A leucine at the end of a helix is the most distinctive residue of this site on a DksA-type zinc finger protein. It offers a hydrophobic patch beside a loop rich in acidic residues, and the binder modelled against it was a nanobody of 116 residues. All structures and binding outcomes described here were computed rather than measured.

Target sequence: MEFRDYQLRLTQQLEQLKSEIISILTASEKTSLKLTADKLQSLTNEELIDQALKLQLSELTTQLKQLQRVDAALCQIDLGLYGLCSDCEEEIEIGRLENDPSTQRCQRCSDKHRMFKRRESFAL

Starting nanobody: EVQLVESGGGLVQPGRSLTLSCAASGFIFRDYYMGWYRQAPGKQRELVAAIAKKRTNYADSVKGRFTISRDNAKNSIYLQMNSLRPEDTALYYCAAGPPLLGLMYWGQGTQVTVSS

Computed backbone of the complex, before any changes:
């Protein structure tokens, strides 16, 4: 699969995340989060990524982690370093990338990370 | 704030060498992908070389002549440019690929001019 295909899919994931983030914030009973949703709707993708990650809202923990992965993958494509495991820098298995182009770890390192995660919480 | 400061550019004769340096601040250096880009007059900015922790990527036009390296203790990357050609004449930019943004941070650039 060519990098253009992965880039398109990553952009689609970004649009899905944007929509999901806005939906979660709009559904909140807190007026401040509803106002945040209105602000985010008017932003470009780059501005939205920057603002959403800076807010670090606990309501968005899952979405923000995925947003970070999508952002990292798009940057790696620009540098010509896409498809390398973030931990060991070996090539990520093609099947993993075809399933999810935002994948940051090979199978081996993903298994190690999952085992380690059972003993700690990760906050991003 | 992220800062990237390039140095080491200059005027050199064809076939000679230069080393560019980029000092970085305002982020956790070892976690970022880093790179060099260049822009010649009237052309689009193009990737020259990029470096992760160990893995590198080079544009075909510079492969075998240029070497990117990083020194995490000095928060710096380097571009060793050997066998310089007039076609390498450009403004060279340091870039950082942050884990949090799709935008790359850019330095101000350092000019490399290869002429007899």
């Amino acid at each position: 699969m060519e990098f253009r295909d992965y880039q398109l899919r990553l952009t689609q994931q970004l649009e899905q995340l944007k929509s999901e983030i806005i939906s979660i914030l709009t559904a909140s009973e807190k007026t401040s989060l509803k106002l945040t949703a209105d602000k985010l709707q008017s932003l470009t993708n780059e501005e939205l990524i920057d603002q959403a990650l800076k807010l670090q809202l606990s309501e968005l923990t899952t979405q923000l982690k995925q947003l970070q992965r999508v952002d990292a993958a798009l940057c790696q494509i620009d540098l010509g370093l896409y498809g390398l495991c973030s931990d060991c820098e070996e090539e990520i298995e093609i099947g993993r990338l075809e399933n999810d182009p935002s994948t940051q770890r090979c199978q081996r390192c993903s298994d190690k990370h999952r085992m380690f995660k059972r003993r700690e919480s990760f906050a991003l | 704030e992220v800062q990237l400061v390039e140095s080491g550019g200059g005027l050199v004769q064809p076939g000679r060498s230069l080393t560019l340096s980029c000092a970085a601040s305002g982020f956790i250096f070892r976690d970022y992908y880093m790179g060099w880009y260049r822009q010649a007059p009237g052309k689009q900015r193009e990737l020259v070389a990029a470096i992760a922790k160990k893995r590198t990527n080079y544009a075909d036009s510079v492969k075998g002549r240029f070497t990117i390296s990083r020194d995490n203790a000095k928060n710096s990357i380097y571009l060793q440019m050997n066998s310089l050609r007039p076609e390498d004449t450009a403004l060279y930019y340091c870039a950082a690929g942050p884990p949090l943004l799709g935008l790359m941070y850019w330095g101000q650039g350092t000019q490399v001019t290869v002429s007899s």

Residues are numbered sequentially along each chain, not by an antibody scheme. In the starting model, that leucine, target L79, was surrounded by binder Y33 in CDR1, Y37 and L47 in the framework, A50 and N57 in CDR2, and M104 in CDR3. Binder K53, K54 and R55, also in CDR2, lay along the acidic loop at target E89, while CDR3 reached the helical surface at target E46, Q68 and D71.

## Trial 1: N57L

The CDR2 substitution N57L sent computed binding sharply down. The asparagine had hydrogen-bonded to the backbone of target L79 and rested against G80 and L81, whereas the variant could not be placed reliably on the target. Leucine is similar in size but has no amide, which suggests that this position needed a polar group to meet the backbone where the helix ends.

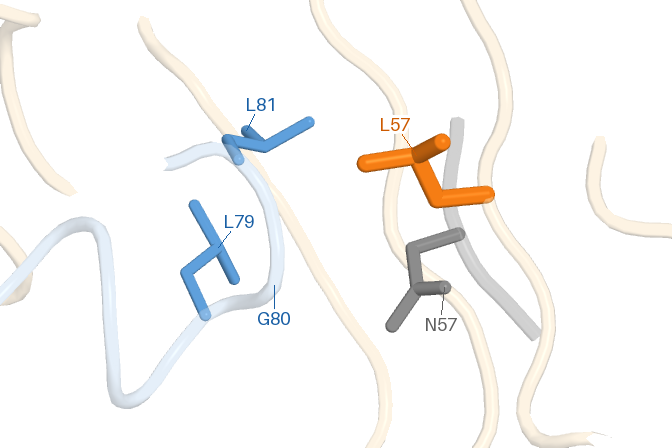
N57L beside target L79, G80 and L81, with the old side chain in gray, the new one in orange and target residues in blue. These views use one predicted model apiece and draw its polar contacts as dashes; the description keeps to bonds found in a majority of the models.

## Trial 2: M104T

In CDR3, M104T left predicted affinity about the same and was not kept. Methionine had lain against target L79, but the shorter threonine found no lasting partner. The nanobody shifted: its Y33 lost contact with target Q76 and L79, while its K53 and P99 gained hydrogen bonds to target D87 and Q76, respectively. These gains may have offset the losses.

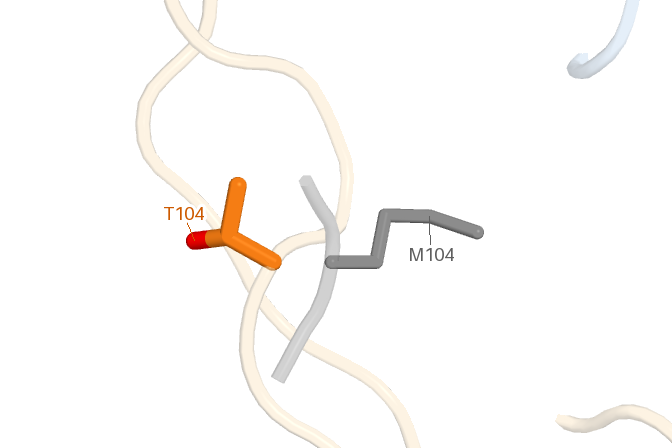
M104T, with the old binder laid onto the new pose and no target residue near enough to draw.

## Trial 3: A50V+K53H+P98M

Computed binding held steady with A50V+K53H+P98M, which spanned CDR2 and CDR3, so the starting design stayed. Valine kept the alanine's contact with target L81 but not L79. Histidine preserved the contacts with target E89 while losing the lysine's hydrogen bond to S86, and position 98 contributed little before or after. In the shifted pose, binder K54 formed a salt bridge with target E90, a possible compensation.

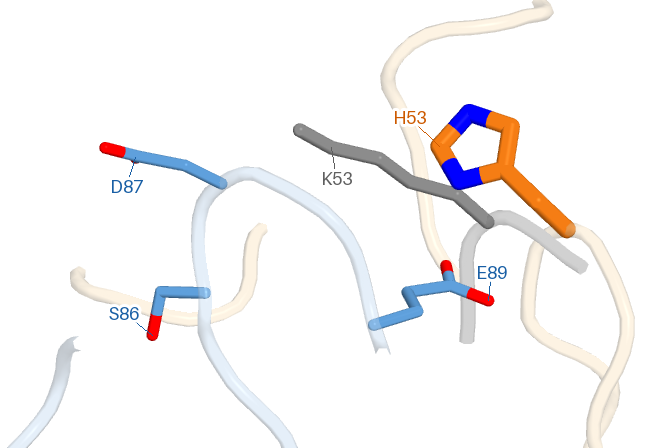
K53H with target S86, D87 and E89.

## Trial 4: G97F+P98W+M104I

The CDR3 combination G97F+P98W+M104I made no appreciable difference to expected affinity and was set aside. Where glycine had only grazed target C75, phenylalanine pressed against C75, Q76 and L79. However, tryptophan found no stable contact, isoleucine lost the methionine's hold on target L79, and binder Y33 left target Q76. The added bulk seems to have traded one hydrophobic contact for another.

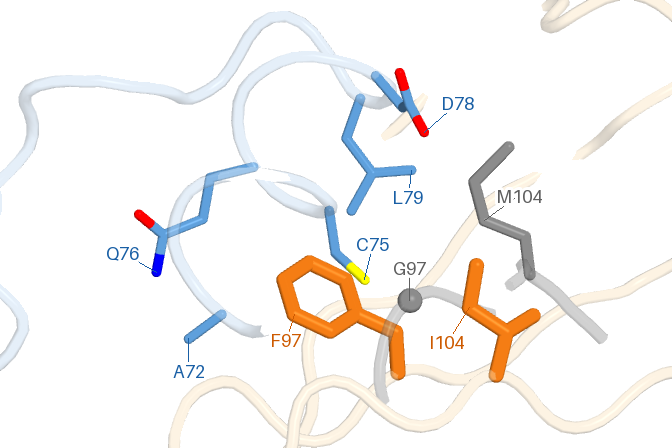
G97F+M104I with target A72, C75, Q76, D78 and L79.

## Trial 5: A52V+N57K

A52V+N57K, both in CDR2, was expected to reduce affinity greatly. The alanine had sat at the edge of target L81 and E89, and the asparagine had bonded to the L79 backbone. No dependable model of the new complex emerged. Lysine can donate hydrogen bonds but may be too long for this spot, although the valine could share the blame.

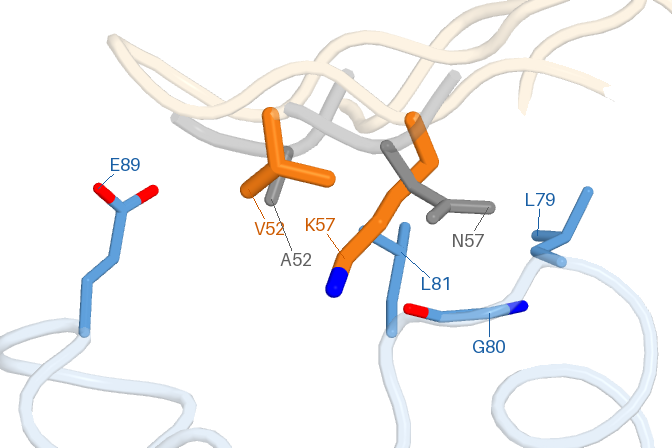
A52V+N57K with target L79, G80, L81 and E89.

## Trial 6: K53E+N57W+L103T

With K53E+N57W+L103T, across CDR2 and CDR3, computed binding fell steeply. The original residues had touched target E89, L79 and E46, respectively, and the variant had no trustworthy placement. Glutamate might be repelled by the acidic loop, and tryptophan might crowd the end of the helix, but neither effect was isolated.

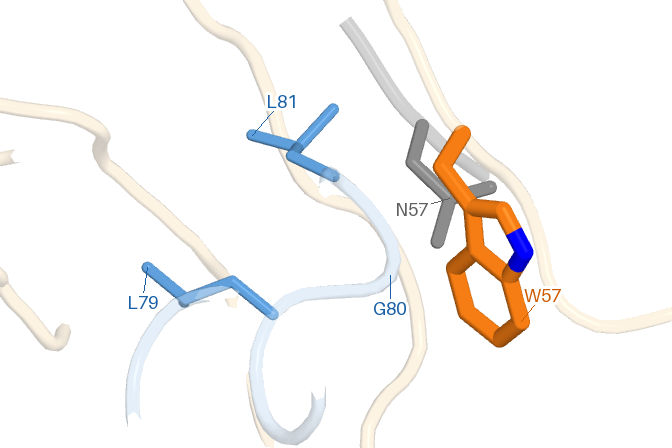
N57W with target L79, G80 and L81.

## Trial 7: Y33H+N57K

Pairing CDR1 and CDR2 substitutions in Y33H+N57K brought a large drop in predicted affinity. The tyrosine had covered target Q76, L79 and L81, a surface that the smaller, more polar histidine may suit less well. The new arrangement was too uncertain to inspect, and the loss of binder N57 could have been sufficient by itself.

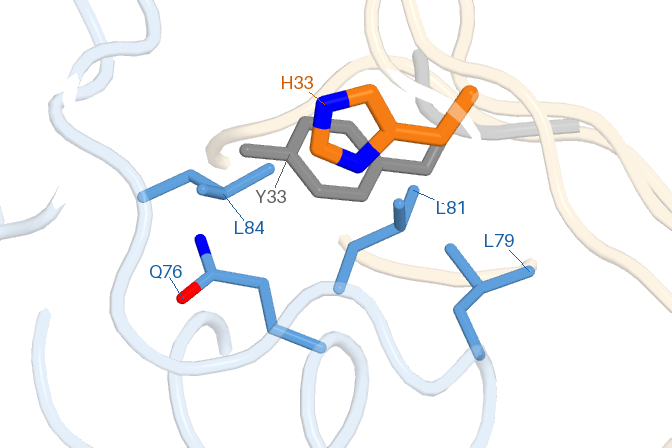
Y33H with target Q76, L79, L81 and L84.

## Trial 8: A52P+L101V

A52P+L101V, in CDR2 and CDR3, was predicted to reduce affinity severely. Binder A52 had been marginal to the interface, and L101 had bonded to target D71 through its backbone, as valine also could. Those contacts do not explain why the variant lacked a reliable pose. One possibility is that proline or the branched valine distorted its loop.

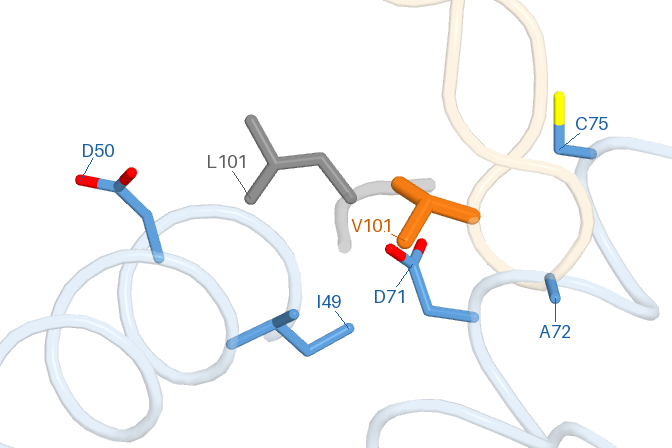
L101V, with the variant laid onto the earlier design's pose, beside target I49, D50, D71, A72 and C75.

## Trial 9: Y33K+N57S+L103P

Computed binding went down with Y33K+N57S+L103P, which altered every CDR, and the starting sequence remained the best design so far. Lysine kept the tyrosine's contacts with target Q76, L79 and L81, while proline lost the leucine's contact with E46. Serine hydrogen-bonded to the backbone of target G80 instead of L79. The decline was milder than in the other trials that replaced binder N57, consistent with a small polar side chain partly filling its role.

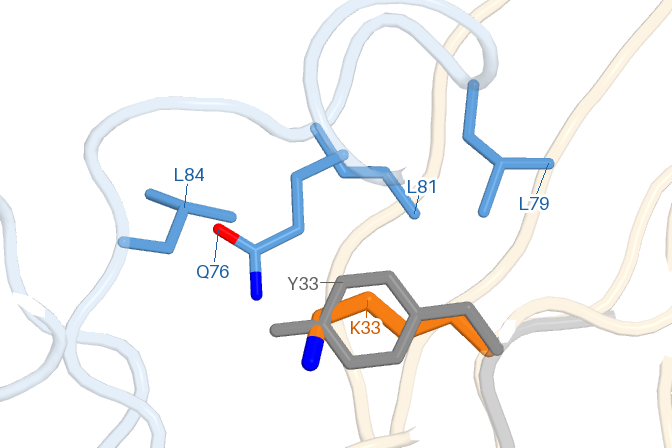
Y33K with target Q76, L79, L81 and L84.

## Trial 10: G102H

The CDR3 substitution G102H was expected to enhance affinity, and it gave the best design so far. Glycine had made a backbone hydrogen bond to target D71. Histidine instead reached target D50, and binder P98 settled against target A72. A polar ring may have suited this acidic neighbourhood, or the gain may have come from reseating the loop.

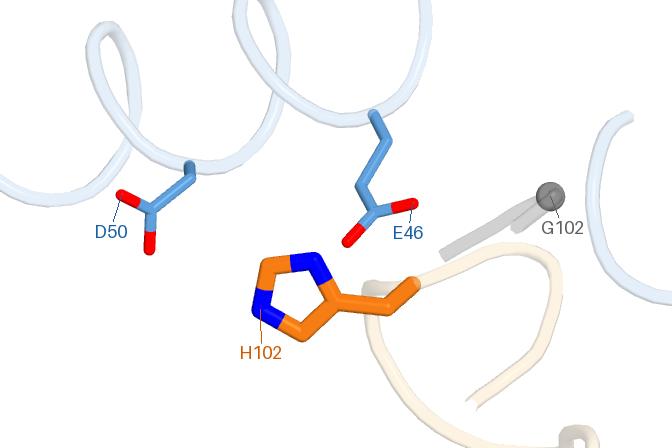
G102H, with the old binder laid onto the new pose, beside target E46 and D50.

## Trial 11: G97A+P98H

Adding G97A+P98H in CDR3 raised computed binding, and both substitutions were carried forward. Alanine only brushed target L79, where glycine had made no stable contact, and histidine gave up most of the proline's packing on target A72, C75 and Q76.

The new contacts arose next door. The backbones of binder P99 and L100 hydrogen-bonded to target Q76 and Q104, respectively, and L100 also met target S86. Glycine and proline strongly influence backbone shape, so the pair probably acted by repositioning the loop, though neither substitution can be credited alone.

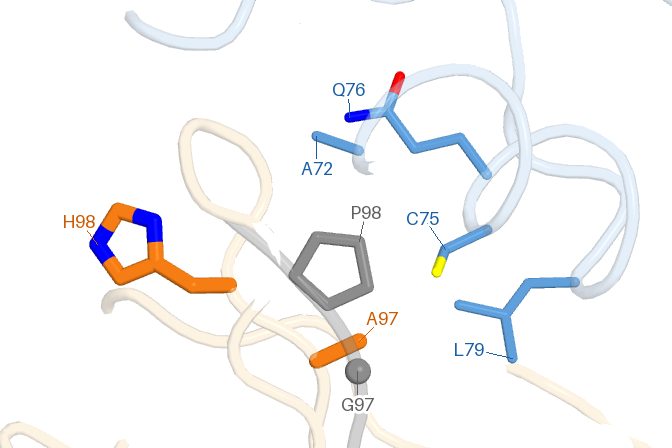
G97A+P98H with target A72, C75, Q76 and L79.

## Trial 12: K53R+L101E+H102G

Computed binding went up with K53R+L101E+H102G, and this variant became the best design so far. In CDR2, arginine kept the lysine's contacts with target E89 and added a salt bridge to it, along with hydrogen bonds to the backbone of S86 and D87. Its broad, positive guanidinium group is well suited to such a cluster of oxygen atoms.

In CDR3, glutamate only skimmed target Q68 and A72, as leucine had. Restoring glycine removed the histidine's contacts, which by then involved target E46, I49, D50 and D71, while binder A97 and L103 gained packing on target C75 and E46, respectively. Arginine offers the most visible explanation, but it was not tested separately.

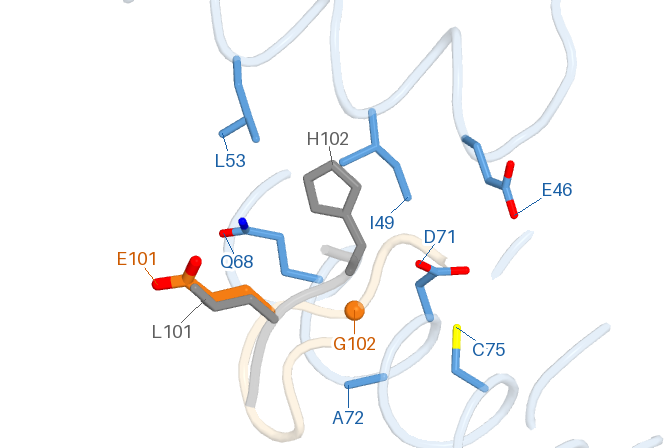
L101E+H102G with target E46, I49, L53, Q68, D71, A72 and C75.

## Trial 13: T56L

T56L in CDR2 had no clear effect on predicted affinity and was not adopted. Threonine and leucine alike made only glancing contact with target L81, so the extra hydrophobic surface apparently had little to cover. A new salt bridge between binder K54 and target E90 brought no evident benefit.

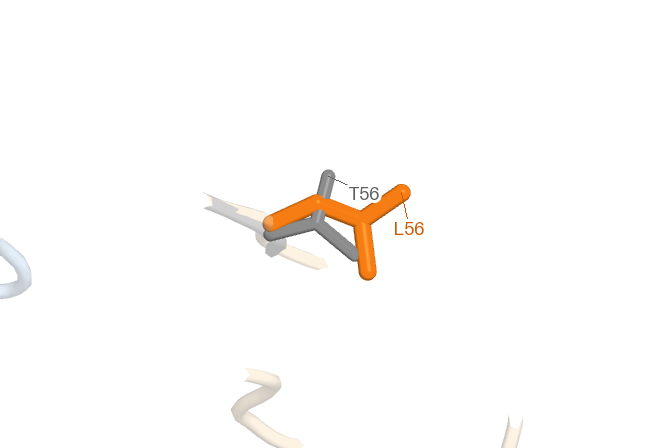
T56L, with no target residue near enough to draw.

## Trial 14: K54H

Expected affinity stayed level after the CDR2 substitution K54H, and lysine was retained. Histidine lost the hydrogen bond to the backbone of target C88 and the packing on E89, but the bond from its own backbone to E89 survived. The main chain may therefore have mattered more here than the side chain.

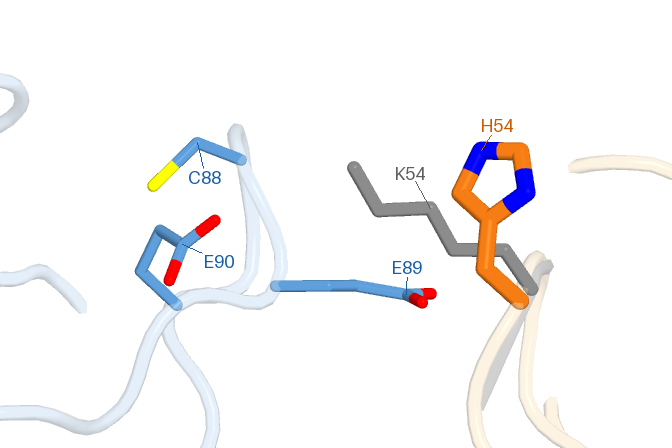
K54H with target C88, E89 and E90.

## Trial 15: A97I

Enlarging a CDR3 side chain through A97I left computed binding essentially unchanged, so alanine stayed. Both residues lay against target C75. There appeared to be room for a larger hydrophobic group, but isoleucine reached no additional partner.

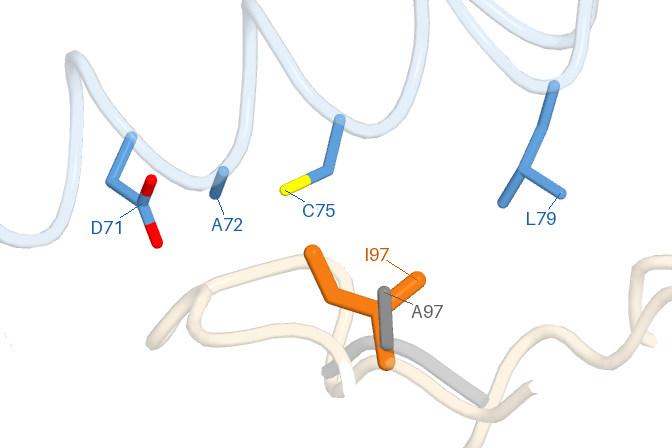
A97I with target D71, A72, C75 and L79.

## Trial 16: R53Y

R53Y in CDR2 was expected neither to enhance nor to reduce affinity appreciably, and it was not kept. Tyrosine retained the backbone hydrogen bond to target E89 but lost the salt bridge and the bonds to S86 and D87. Binder R55 took over from K54 in packing against target E89. That so much could be lost at little predicted cost cautions against assigning the gain in trial 12 to arginine alone.

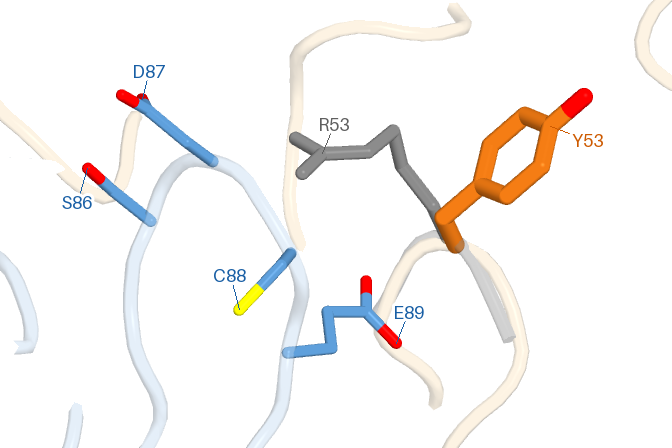
R53Y with target S86, D87, C88 and E89.

## The resulting design

The best design overall came from trial 12 and differed from the start by K53R+G97A+P98H+L101E. Its predicted binding was far stronger than that of the starting nanobody, and its interface was modelled with confidence.

Final nanobody: EVQLVESGGGLVQPGRSLTLSCAASGFIFRDYYMGWYRQAPGKQRELVAAIARKRTNYADSVKGRFTISRDNAKNSIYLQMNSLRPEDTALYYCAAAHPLEGLMYWGQGTQVTVSS

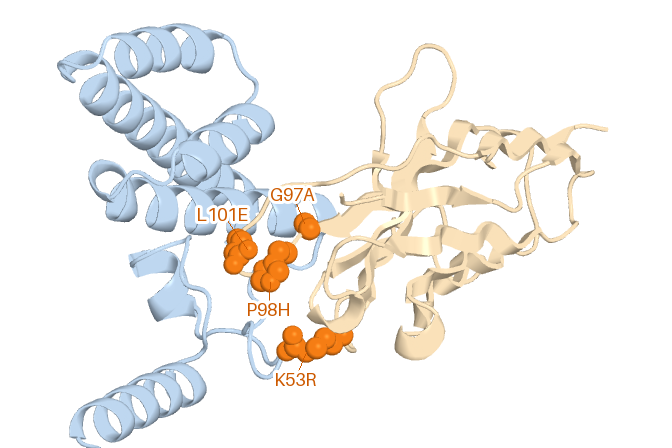
The whole final complex, with the target in pale blue, the binder in pale orange and side chains that differ from the start as orange spheres.

## What the target wants from a binder

The predictions favored an aromatic and hydrophobic surface around target L79 and L81, supplied by binder Y33, Y37, L47, A50 and M104, although the methionine was replaceable. The clearest preference was for asparagine at binder position 57, hydrogen-bonded to the L79 backbone. Every variant lacking it had lower computed binding, though only leucine was tested alone.

Along the target's acidic loop, the favored design used backbone hydrogen bonds from binder positions 53 to 55 to target E89, with binder R55 forming a salt bridge to target E90. Position 53 accepted arginine or tyrosine, and position 54 lysine or histidine. In CDR3, loop placement seemed to count for more than bulk: with A97 and H98 present, binder P99, L100 and L103 engaged target Q76, Q104 and D71 through their backbones.

The predictions argued most strongly against hydrophobic, bulky or long side chains at binder position 57. Valine or proline at 52 and glutamate at 53 are also best avoided, with less certainty, since each appeared only alongside other substitutions.